User: What surface does the binder cover on mitochondrial dimethyladenosine transferase 1 from Onchocercidae?

Target, possibly a single domain: YVTFQVVEKVCRRIFNYRQKYVIKGVRSLYPKELAKDLADDLLERCRIDPTTTAICLGVEQFADVCYIYEEHCRKYPGVFLYEHSNQDRTLEELASLPNAIPPPNPFDKEFPSEGVKFSDAAALFHE

Starting minibinder: PNQAELDPMAKPAAIGISNAFDEADEEGEMTPAIDRKLLASIRDLYETIMGQFELRERLAAEQ

The predicted pose of the binder on its target:
């Protein structure tokens, strides 16, 4: 469950570096102070070799990348608004703007914070 | 090229995305026409991704 805006952003960044190692495109999703740690975490959790090229990713791998990136955007306000082409604004400045995190999952009621367990997510979509 | 031989997982939407970026590199910028092609390809991939998540949710619920 990811927003279209996250998928679009990930696609645009990753495929801008489509013939390079995937780690390069993934690092460009994050401000410099977070890029190493969060890019490494993303690829480890997705079980993607950092030296895989972006063009070689399967749809399921790409889905996992988008899922983890959206999680990071919720944990680190401002990452969602970060644009690699515009590095004039600091993460602190971005975090203070409206929409500094992705919109909540429409199936989360008043408890969006914990991360949705696999079984909990399935129950929400069956309703 | 060897892309098809090295990557049997390549999908039409991912290829369309790559082709749009190749066109932008040749033009030197992301023109509005190229961006429309790119966005259409991204939308197709997004629908595929959402289908993958829906399938995973359904299988988990049946266990």

Expert: It covers a mostly helical face. The binder's two helices lie over the target's hydrophobic F4, V7, C11, F15, V59, F62 and A63, while binder aspartates pair with the target's R12 and R18. All structures and outcomes here are model predictions, plausible but untested by experiment. Each step is compared with the parent, the best design up to that point.

User: The first step is D35→E, in binder helix 2, where the aspartate forms a salt bridge with the target's R12. What happens?

Expert: It is level with the parent by the score and is not kept. E35 retains the bridge, so either acid seems to serve, though the pose shifts and the binder's L38 and L39 lose their packing.

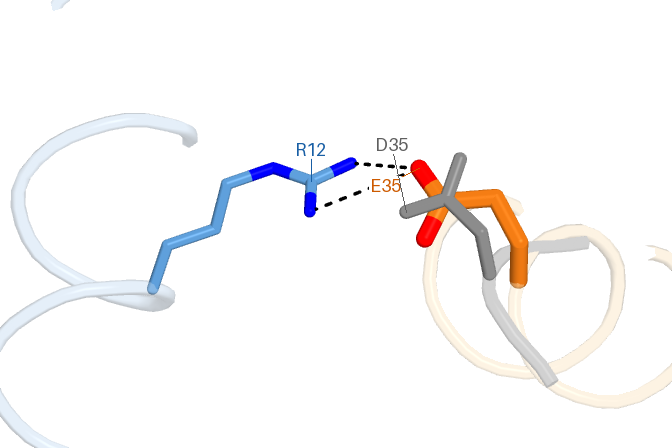
Binder D35→E beside target R12, with the old side chain gray, the new one orange and target residues blue. These views use one predicted model apiece and draw its polar contacts as dashes; the text goes by what most predictions agree on, which may be fewer bonds.

User: What about F21→L with Q52→R? F21, in helix 1, rests against the target's R12, F15, N16 and R18, while Q52, in helix 2, grazes V59 and E60.

Expert: The score is about the same, so the parent stays. L21 reaches only F15 and R18, while R52 lies against V59 and forms a salt bridge with E60. The new charge pair may offset the smaller hydrophobic footprint.

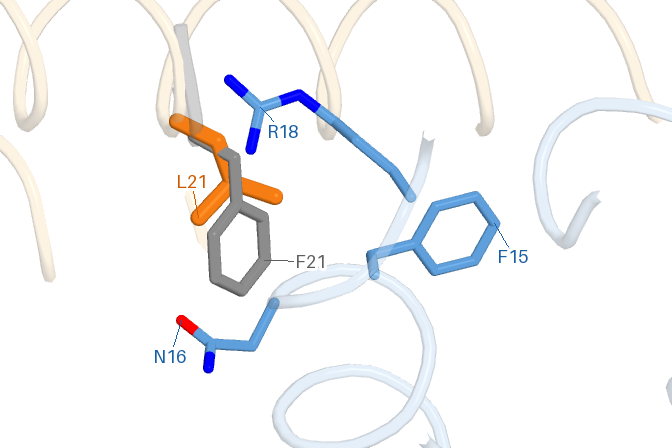
F21→L, superimposed near target F15, N16 and R18.

User: R43, in helix 2, leans on the target's F4. How does R43→W fare?

Expert: It ties with the parent and is set aside. W43 also meets F4, in a shifted pose, so a large ring apparently adds little to what arginine's hydrocarbon stem provides.

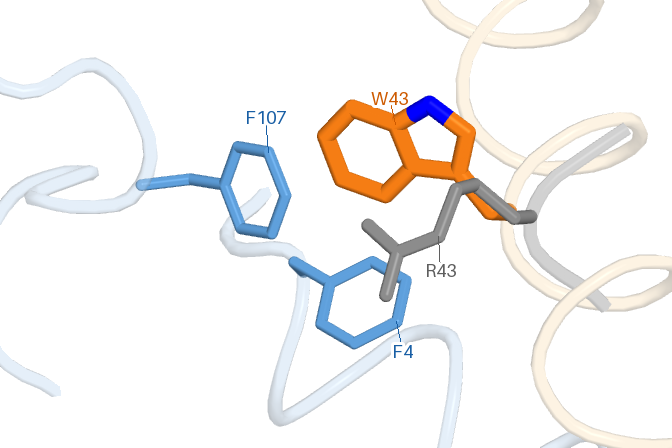
R43→W with target F4 and F107.

User: Next come I17→A and F21→A, at helix 1 positions that both contact the target's F15.

Expert: The pair is inferior by the score, and the model cannot place the binder with confidence. Alanines probably leave F15 too exposed, although the cost of each substitution is unknown.

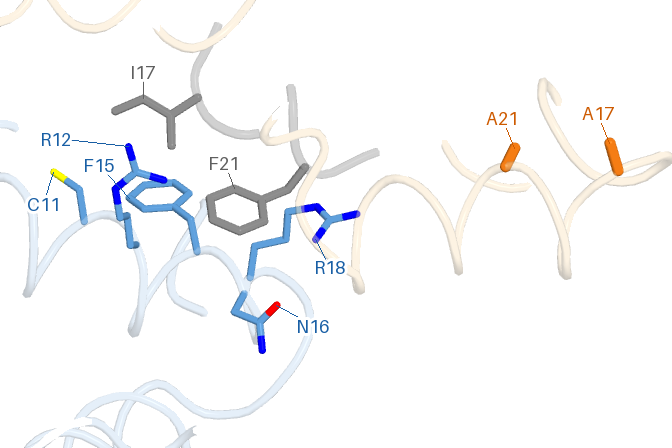
F21→A and I17→A, superimposed near target C11, R12, F15, N16 and R18.

User: And D7→V with S18→W, also in helix 1? D7 has no stable contact, and S18 just brushes the target's F15, R18 and I55.

Expert: The score hardly moves, and neither is retained. V7 finds no partner, while W18 settles against F15 and I55 as the pose shifts. There appears to be room for bulk here, without a clear reward.

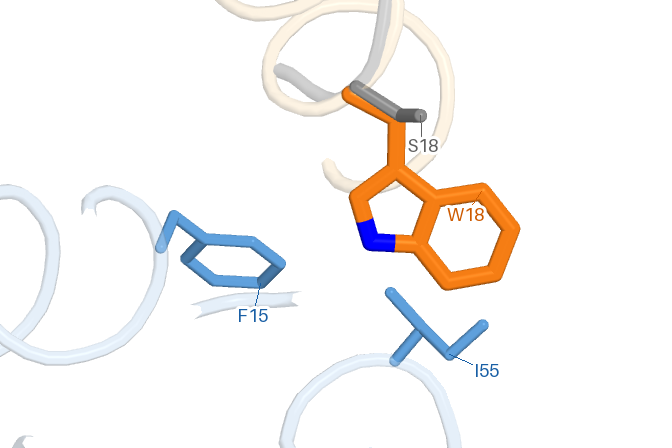
S18→W, superimposed near target F15 and I55.

User: Take F21→Q, D35→E, R43→Y and I49→R together. The old residues meet the target's F15 patch, R12, F4 and A63, respectively.

Expert: By the score this is inferior, with no reliable pose. D35→E is neutral alone, so suspicion falls on the others, particularly the polar side chains replacing hydrophobic F21 and I49.

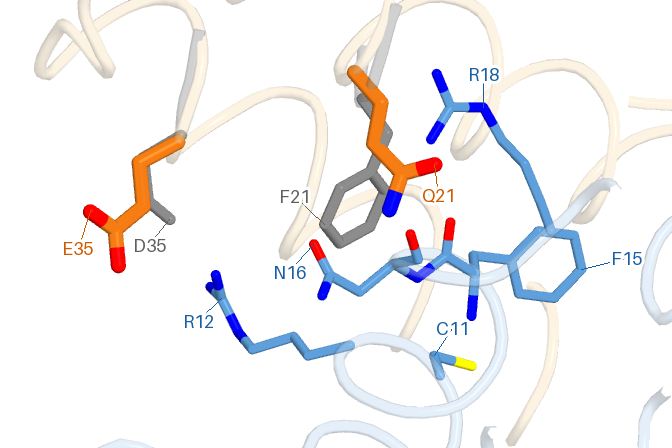
F21→Q and D35→E, superimposed near target C11, R12, F15, N16 and R18.

User: What of S18→Q, L45→Y, Y46→I and E57→I? Binder L45 touches the target's V59 and F62, and Y46 touches F4 and V7. S18 skims the F15 area, and E57 skims Y1.

Expert: This variant is inferior by the score, and its placement is uncertain. Tyrosine may crowd position 45 while isoleucine underfills 46, but their effects cannot be separated from the rest.

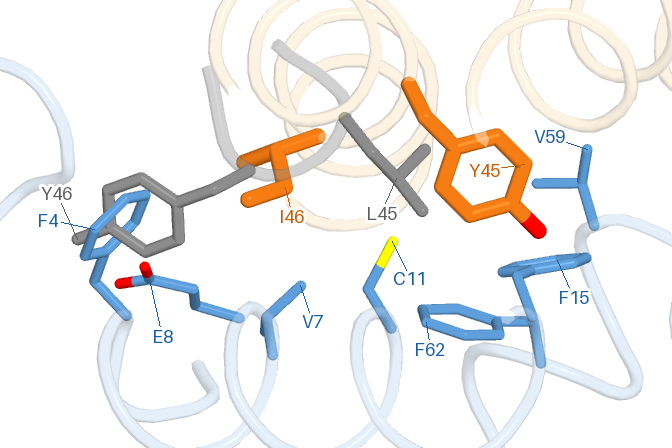
Y46→I and L45→Y among target F4, V7, E8, C11, F15, V59 and F62.

User: Then K11→H, S18→P, L39→M and L45→I? K11 lacks a steady partner and S18 is marginal, while L39 contacts the target's F4, and L45 its V59 and F62.

Expert: The result is inferior by the score, and no dependable pose emerges. Proline could disrupt helix 1, and branched isoleucine may fit poorly at 45, though neither is tested alone.

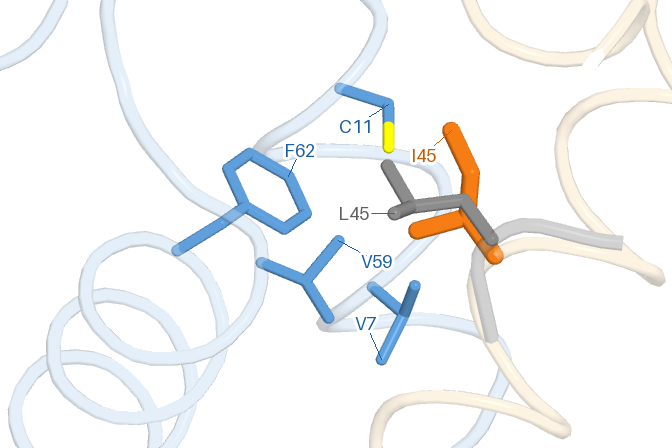
L45→I with target V7, C11, V59 and F62.

User: Consider Y46→Q, I49→M, Q52→E and R58→N, all in helix 2. Y46 lies on the target's F4 and V7, I49 on A63, and Q52 lightly on V59 and E60. R58 has no lasting contact.

Expert: It is even with the parent, which remains. Q46 keeps those contacts and hydrogen-bonds to the backbone of target V2. M49 extends across V7, F62, A63 and C66, and N58 stays free. E52 sits close to the like-charged E60, so repulsion may cancel any packing gain.

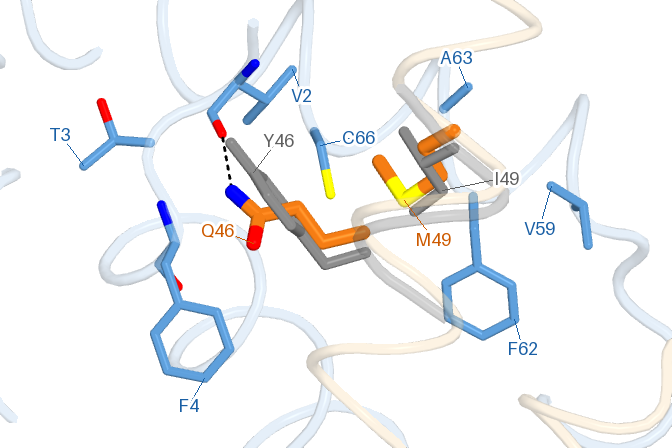
Y46→Q and I49→M among target V2, T3, F4, V59, F62, A63 and C66.

User: How about D35→W, L39→Y, R43→M and M50→S? D35 pairs with the target's R12, L39 and R43 flank F4, and M50 touches Y1.

Expert: The score rates it inferior, and the binder has no convincing placement. Tryptophan cannot make the R12 salt bridge, and serine offers Y1 little surface. Either could contribute, as could crowding near F4.

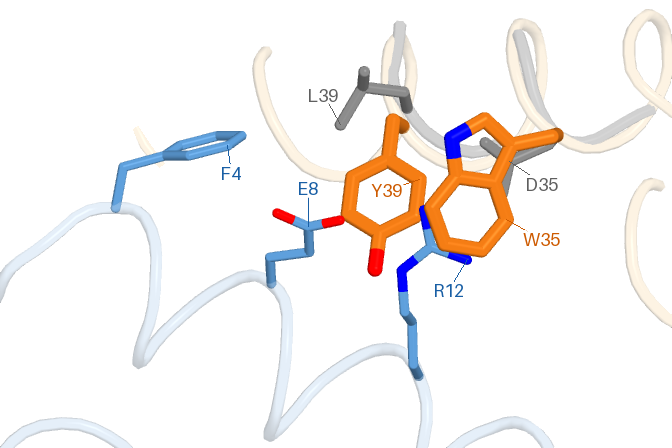
L39→Y and D35→W, superimposed near target F4, E8 and R12.

User: What does I17→V do alone, given the isoleucine's contact with target F15?

Expert: It leaves the score essentially unchanged and is not adopted. In a shifted pose, V17 touches both C11 and F15, so a somewhat smaller hydrophobic residue seems sufficient.

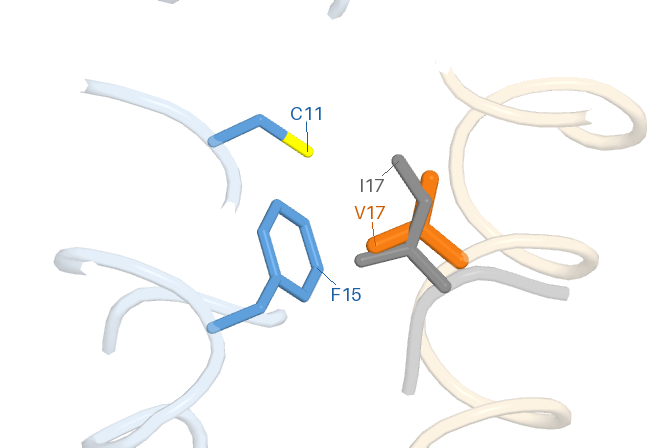
I17→V beside target C11 and F15.

User: And F21→T with Q52→H? F21 spans the target's R12, F15, N16 and R18, and Q52 only fringes V59 and E60.

Expert: That is inferior by the score, with no trustworthy pose. Alanine, glutamine and threonine at 21 all appear in inferior variants, whereas leucine appears in a neutral one. This suggests a need for hydrophobic bulk, although each comes with other substitutions.

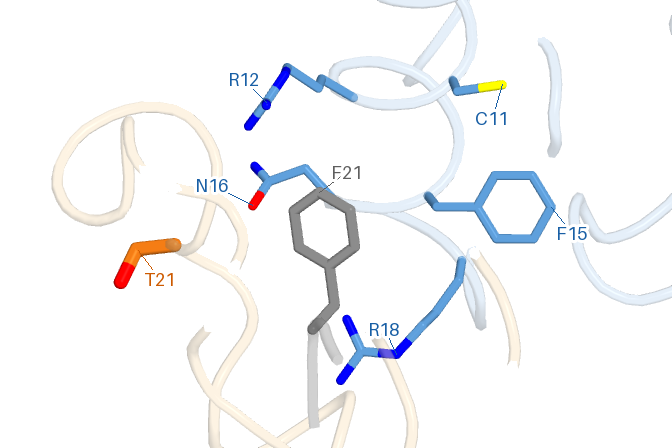
F21→T, superimposed near target C11, R12, F15, N16 and R18.

User: Now P8→A in helix 1 and E47→D in helix 2. Neither old residue touches the target consistently.

Expert: The pair is far superior by the score and becomes the parent. Neither new residue makes a steady contact. Elsewhere, binder Q3 gains the target's E60, I17 gains C11 and S18 gains F15, while L45 loses V59. Removing proline may let helix 1 seat better, but the contacts do not establish which substitution matters.

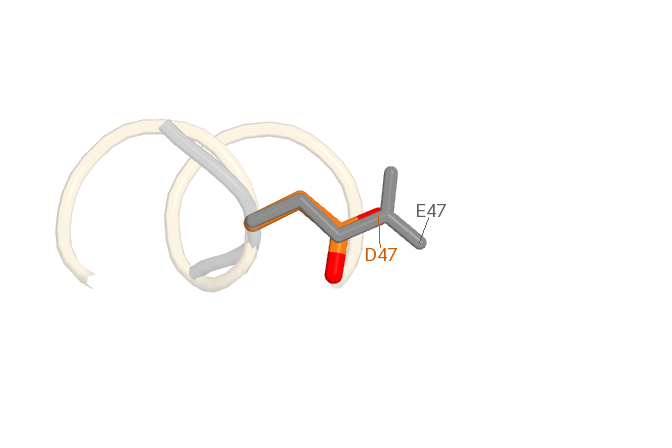
E47→D, with no target residue near enough to draw.

User: In that parent, helix 1's L6 makes glancing contact with the target's V59. What follows from L6→W?

Expert: It is far inferior by the score and is dropped. W6 has no stable contact, and binder I17, S18 and Q52 lose their packing on C11, F15 and A63, respectively. The bulky ring perhaps disturbs how the helices sit.

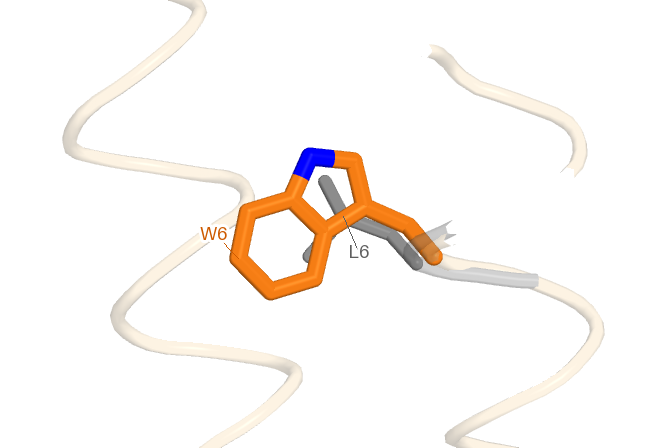
L6→W, superimposed, with no target residue near enough to draw.

User: R56, in helix 2, hydrogen-bonds to the backbone of target E60 and forms a salt bridge with D64. What about R56→F?

Expert: This is superior by the score and is carried forward. F56 lies against E60 and F118, and binder F53 also reaches F118. The added nonpolar contact may outweigh the lost bridge, even though binder D7 now approaches the like-charged E60.

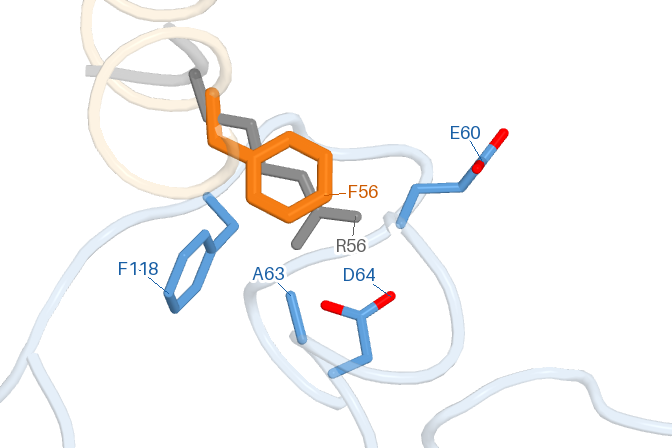
R56→F, superimposed near target E60, A63, D64 and F118.

User: What happens with D7→Q, P12→A, R43→V and F56→R? D7 sits near the target's E60, P12 has no firm contact, R43 meets F4, and F56 meets E60 and F118.

Expert: The combination is superior by the score and becomes the parent. Q7 rests on V59 and hydrogen-bonds to its backbone, A12 stays free, and V43 keeps F4. R56 forms salt bridges with E60 and D64, while binder F53 loses F118. Relieving repulsion and removing another helix proline are plausible reasons. Since phenylalanine beats arginine in the previous step, the reversal itself may not be the source of the gain.

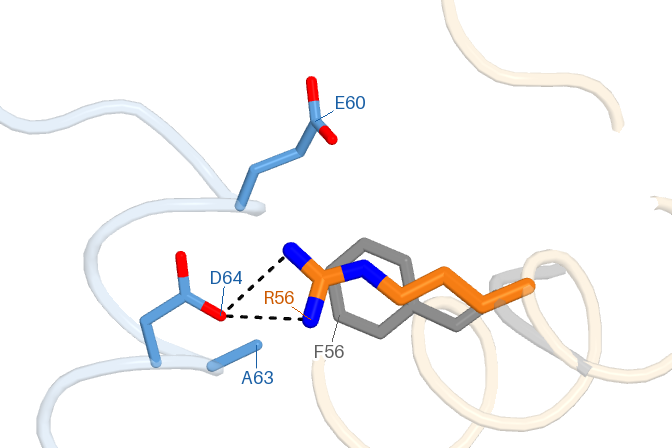
F56→R, superimposed near target E60, A63 and D64.

User: Which design is best overall, and what does this target want?

Expert: This last parent is best, far superior to the start by the score, with a confidently predicted interface. It carries D7→Q, P8→A, P12→A, R43→V and E47→D.

Final sequence: PNQAELQAMAKAAAIGISNAFDEADEEGEMTPAIDRKLLASIVDLYDTIMGQFELRERLAAEQ

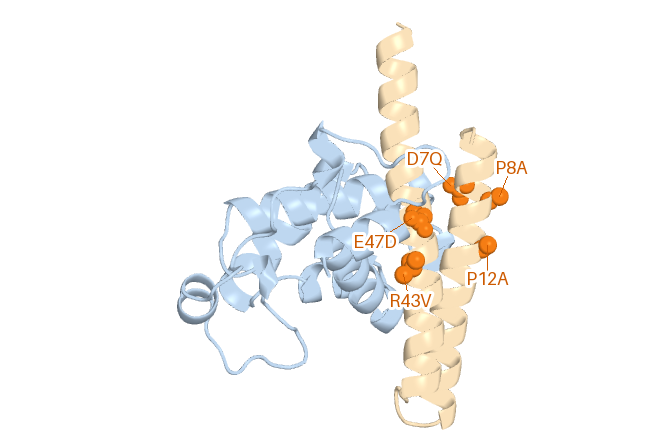
The final complex, with the target pale blue, the binder pale orange and side chains that differ from the start as orange spheres.

The predictions favor hydrophobic cover for the target's F15 from binder 17 and 21, with a sizeable side chain at 21. Binder L39, I42, V43 and Y46 surround F4, L45 and I49 meet F62, and M50 and F53 cover Y1.

Around that core, they favor acids at binder 22 and 25 for the target's R18, and at 35 for R12. Near the target's acidic E60 and D64, the best design has neutral Q7 and basic R56, though phenylalanine also suits 56. Its D47 now hydrogen-bonds to the target's F118 backbone and to S119.

The predictions also favor alanine over proline at 8 and 12, although those substitutions never appear alone. They argue against tryptophan at 6 and, less directly, against small or polar residues at 21 and acids facing E60.